Client: The target is a bacterial DUF302 domain-containing protein: MAGVKQAEGIVTRSSRYGFTETLDRLESALQRRQLEIFARFDHSGAAHRVGLTMPDTQVVVFGSPKAGTPLMLASPSVALELPLRILVADEDGHAVVTYLSPASLADRFGVPGDLVKNIAGIDKIVDDVVA

The starting antibody Fv, numbered sequentially along each chain, is: VH: EVQLVESGGGLIQPGGSLRLSCAASGLTVSDDSMSWVRQAPGKGLEWVSVIYVKDVILYADSVKGRFTISRDNSKNTLYLQMNSLRAEDTAVYYCARLFDDDNSWGQGTLVTVSS VL: DIQMTQSPSSLSASVGDRVTITCQASQDIDDNVNWYQQKPGKAPKLLIYDATKLHTGVPSRFSGSGSGTDFTFTISSLQPEDIATYYCQQDLLYPITFGQGTRLEIK

Computed backbone of the complex, before any changes:
């Protein structure tokens, strides 16, 4: 099927808070769950460094080897999408939070249902962050 | 309708070996993860091992290297091979399905490790 | 490993009383708490899963609440058949871990 857009599986949530506060809440939510931040990609900062402008945009890469390793053992290709990531971006003065749905990720990579629980916590993290 | 029936427990000396079996009916051992959980006499519950659908296996640190979980899907049976047994392994051993609302436990089999 | 600290370790109550048992996790585990009833000589029986959801066939006098680190299990009106030990359990990460149990007796 030519032209099929694969937009399904992307969850987008509006935050009640601005960009910086939403990021601070995300970091706190991850810390409370003892999840490690492996990387941050400051896209808007990188754009500025080369003379371009875009809305505030950052991706936070986070996880735990305890949670992710069983998934990768069961379905090695899922390593392409692990560790999990959350995108925070400014949209007209409030933050928008975007991530891949755990169920969609599991379906796409053939992750058995008994292992989906290991990555389903991202839904709850985002609920906490945007409330 | 779901039944999990453990067998193979008994009295064994330290350093010995036992193989526990868990015969299942009303559920299929290969459809989801299966676990072993143990309970020392008068004590609480301790998870021992899990085998996931694609045979990904995890063990509690206390049994790693000594115990082996497996299943025979043609017999719908879960196994726990216990080697190098110690006094602290004395417990009732339950097989269980611990997946959400599909929570099912056997009645357990007693393993006693004593001189 | 996630530690589950359950309180109290034992309690006595009269038929008809409201009974409350608490469980605290060593980290935020969202709603990944199950509550079990275990009668002497029997296997544990699931009562509550995902912190608040009643397992099929469990009487409505049993309930659970909480999220994050603090969880509560309640029997709204204690019945004689509720004599048992109760365990909380987290199932967020392996090794799954249990509280030490609460032994409930009828006065």
């Amino acid at each position: 099927m030519a032209g099929v857009k694969q937009a399904e599986g992307i969850v987008t949530r509006s935050s009640r808070y601005g960009f910086t506060e939403t990021l601070d809440r995300l970091e706190s939510a991850l810390q409370r769950r003892q999840l490690e931040i492996f990387a941050r990609f400051d896209h808007s900062g990188a754009a500025h460094r080369v003379g371009l402008t875009m809305p505030d945009t950052q991706v936070v890469v986070f996880g735990s080897p305890k949670a992710g390793t069983p998934l990768m053992l069961a379905s090695p290709s899922v390593a392409l999408e692990l560790p999990l990531r959350i995108l925070v971006a400014d949209e007209d003065g409030h933050a928008v939070v975007t991530y891949l749905s755990p169920a969609s990720l599991a379906d796409r990579f053939g992750v058995p249902g008994d292992l989906v629980k290991n990555i389903a916590g991202i839904d709850k993290i985002v609920d906490d962050v945007v409330a | 309708e779901v039944q999990l029936v453990e067998s193979g427990g008994g009295l064994i000396q330290p350093g010995g070996s036992l193989r526990l079996s868990c015969a299942a009916s009303g559920l299929t051992v290969s459809d989801d993860s299966m676990s072993w959980v143990r309970q020392a006499p008068g004590k609480g519950l301790e998870w021992v091992s899990v085998i996931y659908v694609k045979d990904v296996i995890l063990y509690a640190d206390s049994v790693k290297g000594r115990f082996t979980i497996s299943r025979d899907n043609s017999k719908n049976t879960l196994y726990l091979q216990m080697n190098s047994l110690r006094a602290e392994d004395t417990a009732v051993y339950y097989c269980a399905r611990l997946f959400d609302d599909d929570n099912s436990w056997g009645q357990g089999t007693l393993v006693t490790v004593s001189s | 490993d996630i530690q589950m600290t359950q309180s109290p370790s034992s309690l006595s109550a009269s038929v008809g009383d409201r009974v409350t048992i608490t469980c605290q996790a060593s980290q935020d585990i969202d709603d990944n708490v199950n509550w079990y009833q275990q009668k002497p000589g029997k296997a544990p029986k699931l009562l509550i899963y995902d912190a608040t959801k009643l397992h099929t066939g469990v009487p409505s006098r049993f309930s659970g609440s909480g999220s994050g680190t603090d969880f509560t299990f309640t029997i709204s009106s204690l019945q004689p058949e509720d004599i048992a030990t109760y365990y909380c359990q987290q199932d967020l990460l392996y090794p799954i871990t249990f509280g030490q149990g609460t032994r409930l007796e009828i006065k």

Consultant: Every structure and every verdict on binding here comes from prediction, not measurement.

Client: What does VH M34L, in CDR-H1, do?

Consultant: It underperforms the starting design in silico. Neither side chain makes steady contact with the target, but VH S33 and V53 lose their backbone hydrogen bonds to target D114, with S33 forming a different one instead. The methionine may help position the loops that hold D114.

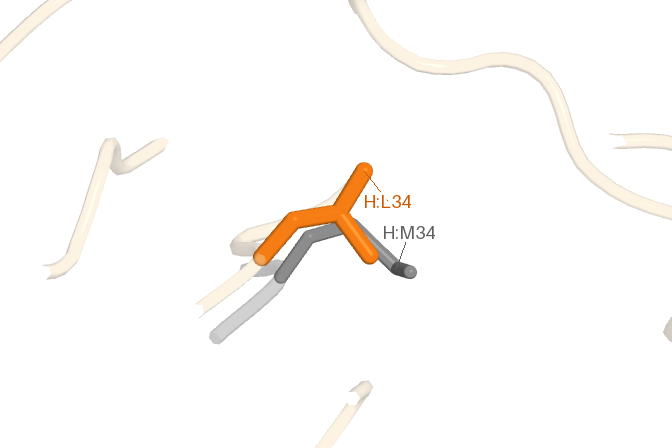
VH M34L, with no target residue near enough to draw; close-ups show old side chains in gray, new ones in orange and target residues in blue. Only one of the repeated predictions is pictured each time, with dashes for its possible hydrogen bonds; the text counts only contacts that most of the models share.

Client: What about VL N32D, in CDR-L1?

Consultant: This substitution is predicted to be deleterious. The asparagine hydrogen-bonds to target K117 and rests against it, while the aspartate forms a salt bridge with target K124 instead. VL D31 already pairs with K124 in the starting design, so the extra charge may add too little to repay the lost contact.

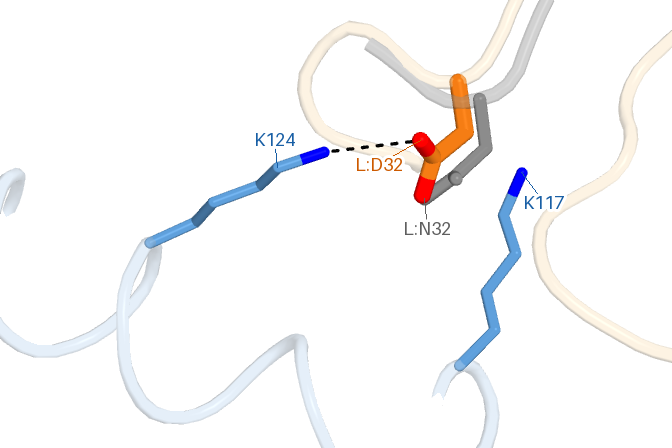
VL N32D with target K117 and K124.

Client: And VL D30R, in the same loop?

Consultant: It is computed to be strongly unfavorable. VL D30 forms a salt bridge with target R33 and lies against K124, though it is also near the like-charged D128. The mutant has no reliably modelled binding position, but a long cation facing R33 and K124 would plausibly turn attraction into repulsion.

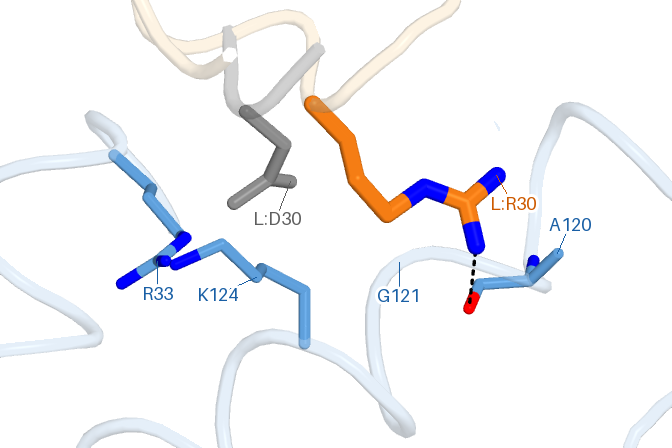
VL D30R with target R33, A120, G121 and K124.

Client: How does VH L58P in CDR-H2 fare together with VL D28T in CDR-L1?

Consultant: The mutant underperforms badly in silico, and its placement is uncertain. VH L58 only grazes target P70, whereas VL D28 forms salt bridges with target R32 and R33, plus a backbone hydrogen bond with R32. Threonine removes that charge and proline could distort CDR-H2, so either may be responsible.

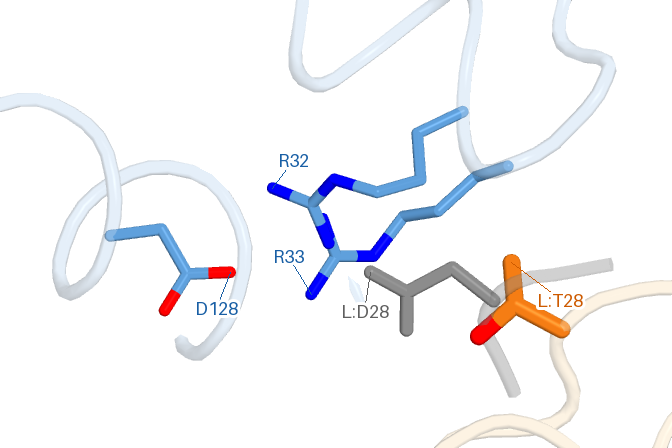
VL D28T with target R32, R33 and D128.

Client: What happens with VL D30Y plus VL P95F, in CDR-L3?

Consultant: Together they are predicted to be severely deleterious, with no trustworthy model of the complex. Tyrosine cannot keep the salt bridge to target R33. VL P95 hardly reaches target K66, but its ring may shape the loop. This mutant cannot separate the two effects.

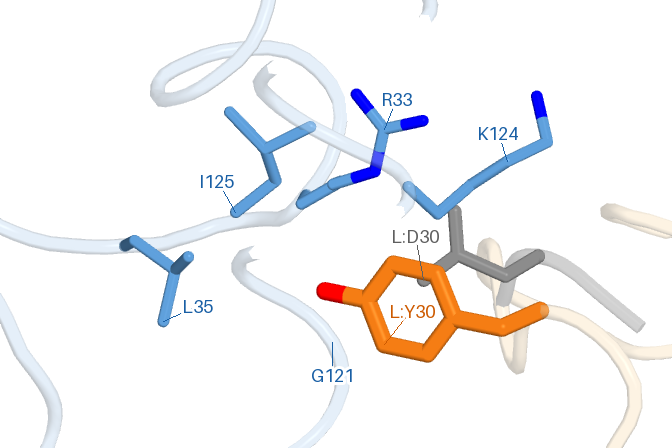
VL D30Y with target R33, L35, G121, K124 and I125.

Client: What about VH N103H, in CDR-H3?

Consultant: It outperforms the starting design in silico and becomes the best design so far. Neither residue touches the target consistently. Elsewhere, VH D32 no longer sits close to the like-charged target D114, which might ease repulsion, but the contacts offer no firm explanation.

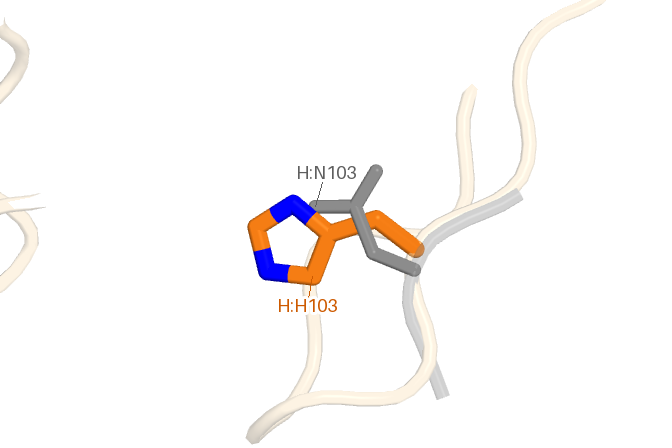
VH N103H, with no target residue near enough to draw.

Client: With that histidine kept, what does VL L93I do in CDR-L3?

Consultant: The substitution is predicted to be neutral, so leucine stays. Leucine packs against target A67, and isoleucine against both A67 and K66. Either aliphatic shape seems to suit this patch, and the added contact brings no evident advantage.

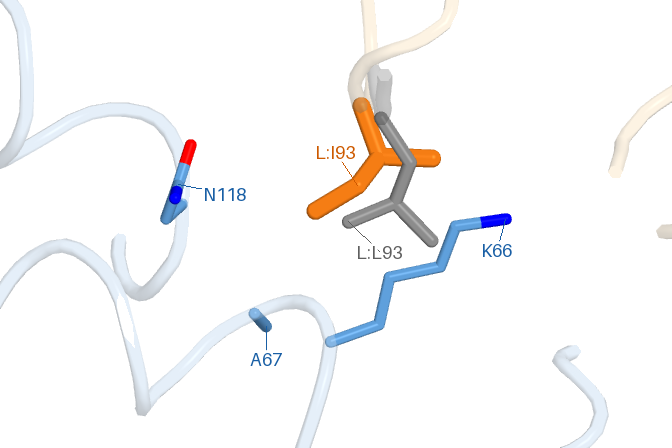
VL L93I with target K66, A67 and N118.

Client: And VL D30F?

Consultant: It falls well short of the best design so far in silico. The ring lies against target R33, G121, K124 and I125, but the salt bridge to R33 is gone. VH V53 also loses its backbone hydrogen bond to target D114, and VH K54 its contact with target A74. Broader packing apparently cannot replace the charge pair.

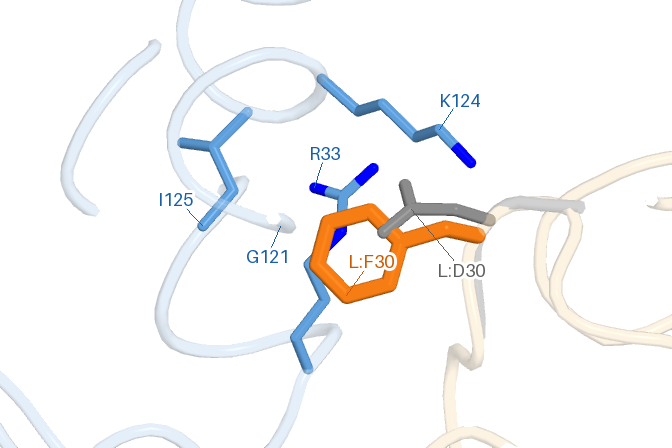
VL D30F with target R33, G121, K124 and I125.

Client: How about VH F99H in CDR-H3 with VL Q27S in CDR-L1?

Consultant: The pair makes little computed difference and is not kept. VH F99 covers target G113 and D114, while histidine touches only D114. Serine retains the glutamine's contact with target Q34 but loses its hydrogen bond to the R33 backbone, and VH D32 is near target D114 again. The lost contacts look dispensable, although opposing effects could cancel.

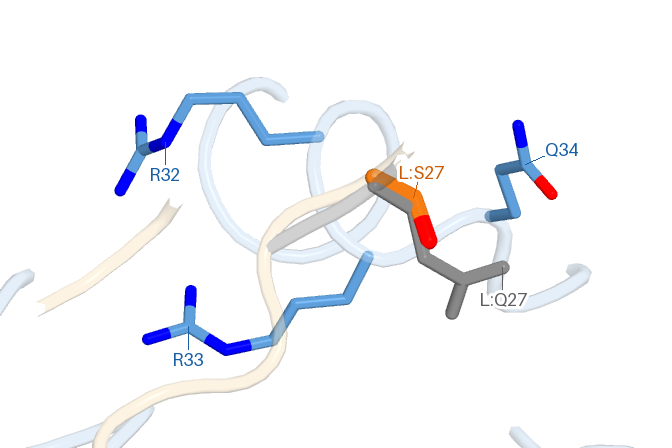
VL Q27S with target R32, R33 and Q34.

Client: What does VL D30Y do alone?

Consultant: It is computed to be highly unfavorable. Tyrosine rests on target R33 and K124 without forming a salt bridge. Even escaping the like charge of target D128 does not seem to compensate, and a large loss evidently needs no help from VL P95F.

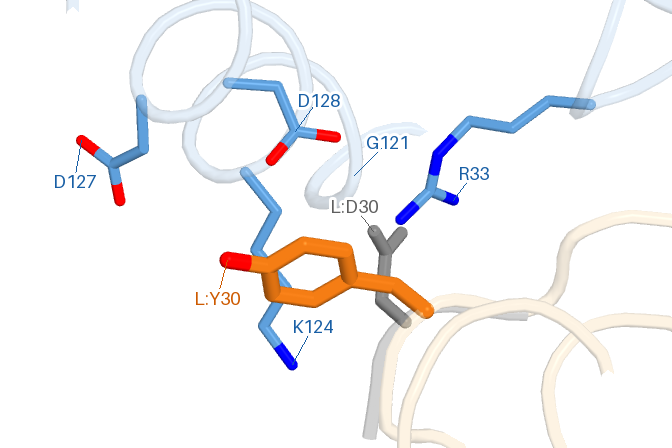
VL D30Y with target R33, G121, K124, D127 and D128.

Client: What about VH V53T, in CDR-H2?

Consultant: This one is predicted to be beneficial, making it the best design so far. Valine packs against target P112 and D114 and has a backbone hydrogen bond to D114. Threonine keeps that bond and the P112 contact while adding another hydrogen bond to D114. A hydroxyl on a side chain of similar shape probably suits the carboxylate better than a methyl does.

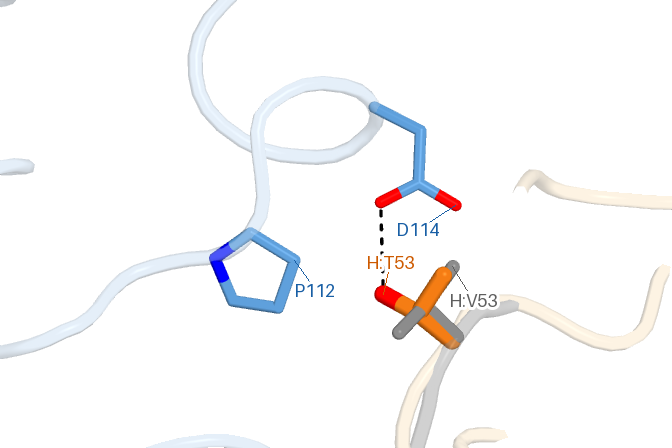
VH V53T with target P112 and D114.

Client: Building on that, how does VL D91N fare in CDR-L3?

Consultant: It performs about the same in silico, and aspartate is retained. VL D91 packs against target K117 and forms a salt bridge with it, whereas asparagine merely brushes it. VH D32 also moves near target D114. This salt bridge seems to contribute little, perhaps because VL D50 offers K117 another acidic partner.

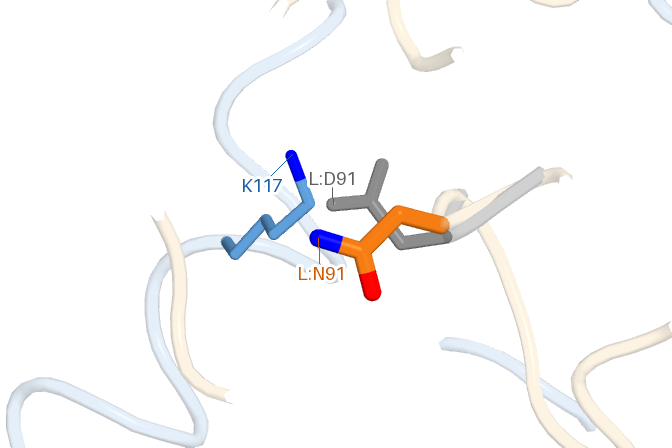
VL D91N with target K117.

Client: And VH Y52H in CDR-H2, combined with VL L93M?

Consultant: The combination is computed to be very unfavorable. Histidine keeps the tyrosine's packing on target D114 and L115 and even adds a hydrogen bond to D114, while methionine loses the leucine's contact with target A67. The smaller ring or the lost nonpolar contact could be to blame, but neither is isolated.

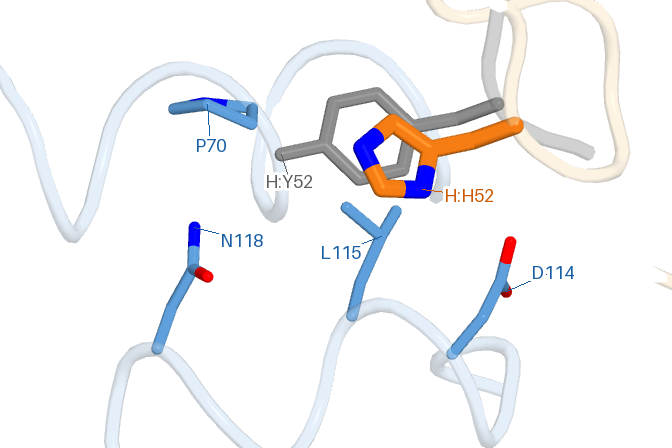
VH Y52H with target P70, D114, L115 and N118.

Client: What of VH S33L in CDR-H1 with VL P95A?

Consultant: A large predicted loss follows. Leucine touches target D114 but lacks the serine's backbone hydrogen bond, and VH T53 loses both its hydrogen bonds to D114 and its contact with target P112. Alanine gives up the proline's faint contact with target K66, which VL L93 now touches. Leucine may crowd the D114 site, though a change in CDR-L3 shape could also contribute.

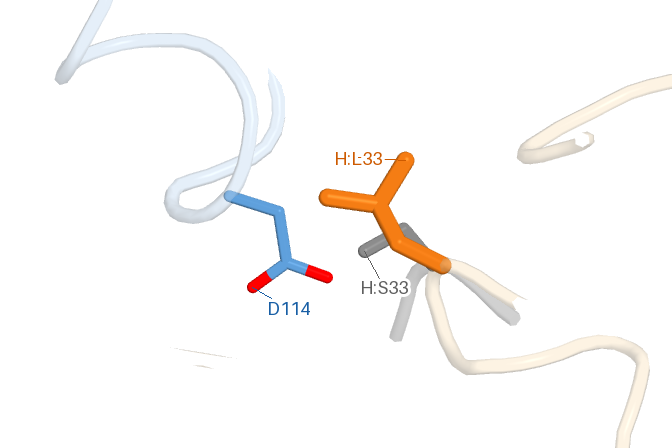
VH S33L with target D114.

Client: How does VL D30K do with VL P95M?

Consultant: This mutant underperforms by a wide margin in silico, and its binding position is unresolved. Lysine reverses the charge that pairs with target R33, while methionine removes the proline's constraint on the loop near target K66. Either could do harm.

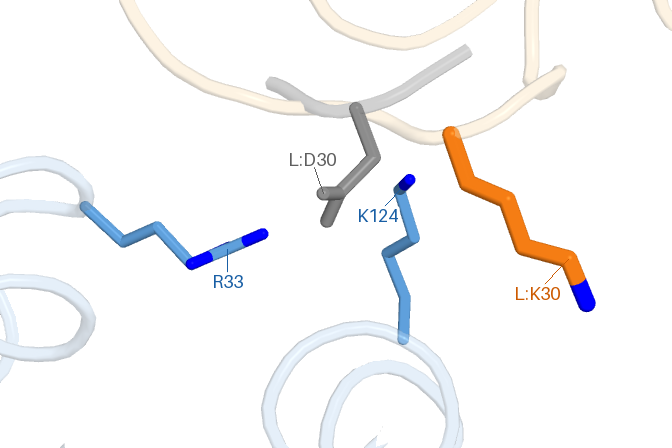
VL D30K with target R33 and K124.

Client: And VL D30K by itself?

Consultant: It is predicted to be strongly deleterious, again without a dependable docked structure, so the proline substitution is not needed for the loss. Arginine, lysine, phenylalanine and tyrosine all remove the carboxylate facing target R33 and all add bulk. Charge, size or both may explain their shared result.

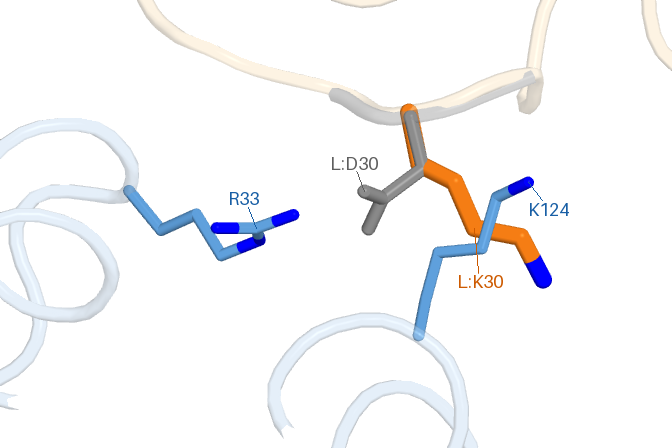
VL D30K laid onto the earlier design's pose, with target R33 and K124.

Client: What about VL D91S with VL Y94N, both in CDR-L3?

Consultant: The pair is computed to be favorable and is carried forward. At VL 91, a backbone hydrogen bond to target K117 replaces the salt bridge, and asparagine drops the tyrosine's marginal contact with target K66. VL L93 gains contact with target N118, while VL N32 loses its hydrogen bond to K117. The loop may settle better against the target, but neither substitution can be credited alone.

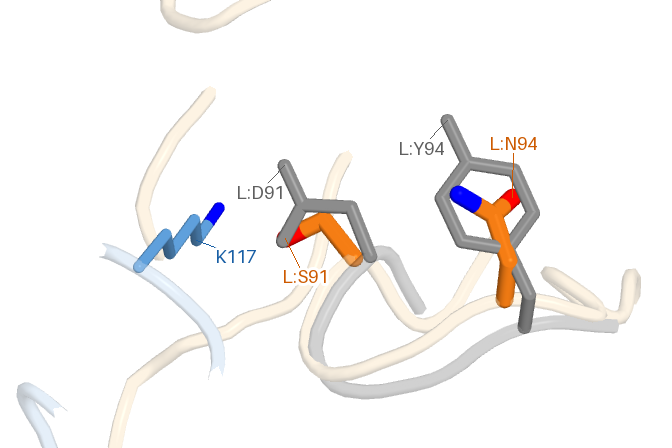
VL D91S and Y94N with target K117.

Client: Which design is best overall?

Consultant: That last mutant, which carries VH V53T and N103H with VL D91S and Y94N. It far outperforms the starting design in silico, and its interface is modelled with confidence: VH: EVQLVESGGGLIQPGGSLRLSCAASGLTVSDDSMSWVRQAPGKGLEWVSVIYTKDVILYADSVKGRFTISRDNSKNTLYLQMNSLRAEDTAVYYCARLFDDDHSWGQGTLVTVSS VL: DIQMTQSPSSLSASVGDRVTITCQASQDIDDNVNWYQQKPGKAPKLLIYDATKLHTGVPSRFSGSGSGTDFTFTISSLQPEDIATYYCQQSLLNPITFGQGTRLEIK

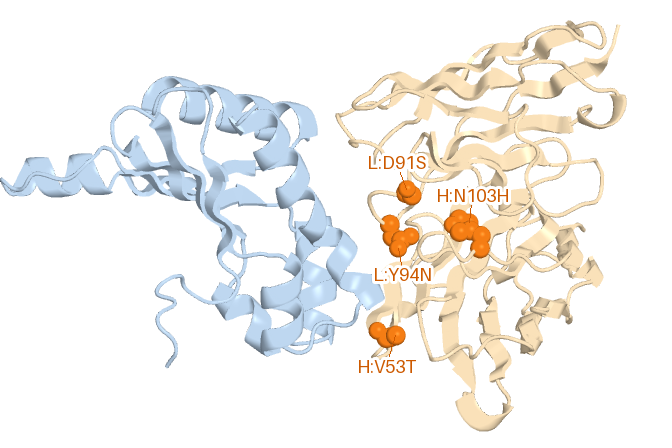
The final complex, with the target in pale blue, the binder in pale orange and side chains that differ from the start as orange spheres.

Client: So what does this target want from a binder?

Consultant: The predictions favor an acidic CDR-L1 against the target's basic R32, R33 and K124. The clearest case is aspartate at VL 30, flanked by VL D28 and D31. More acid is not automatically better, since asparagine is preferred at VL 32.

Around target D114, they favor small hydrogen-bonding residues, with threonine at VH 53 and serine retained at VH 33. Next to these, the modelled interface uses VH Y52 on target L115, VH V56 on target P70, L73 and A74, and VH K54 bonding to target S75 and G110, though none is varied alone.

In CDR-L3, VL 91 needs no charge to face target K117, and serine there is favored together with VL N94. Leucine or isoleucine suits VL 93, against target A67. Away from the contacts, VH M34 and H103 are preferred.

Above all, the predictions argue against basic or aromatic side chains at VL 30. They also suggest caution with bulk at VH 33 and with replacing VL D28, VL P95 or VH Y52, although that evidence comes only from paired substitutions.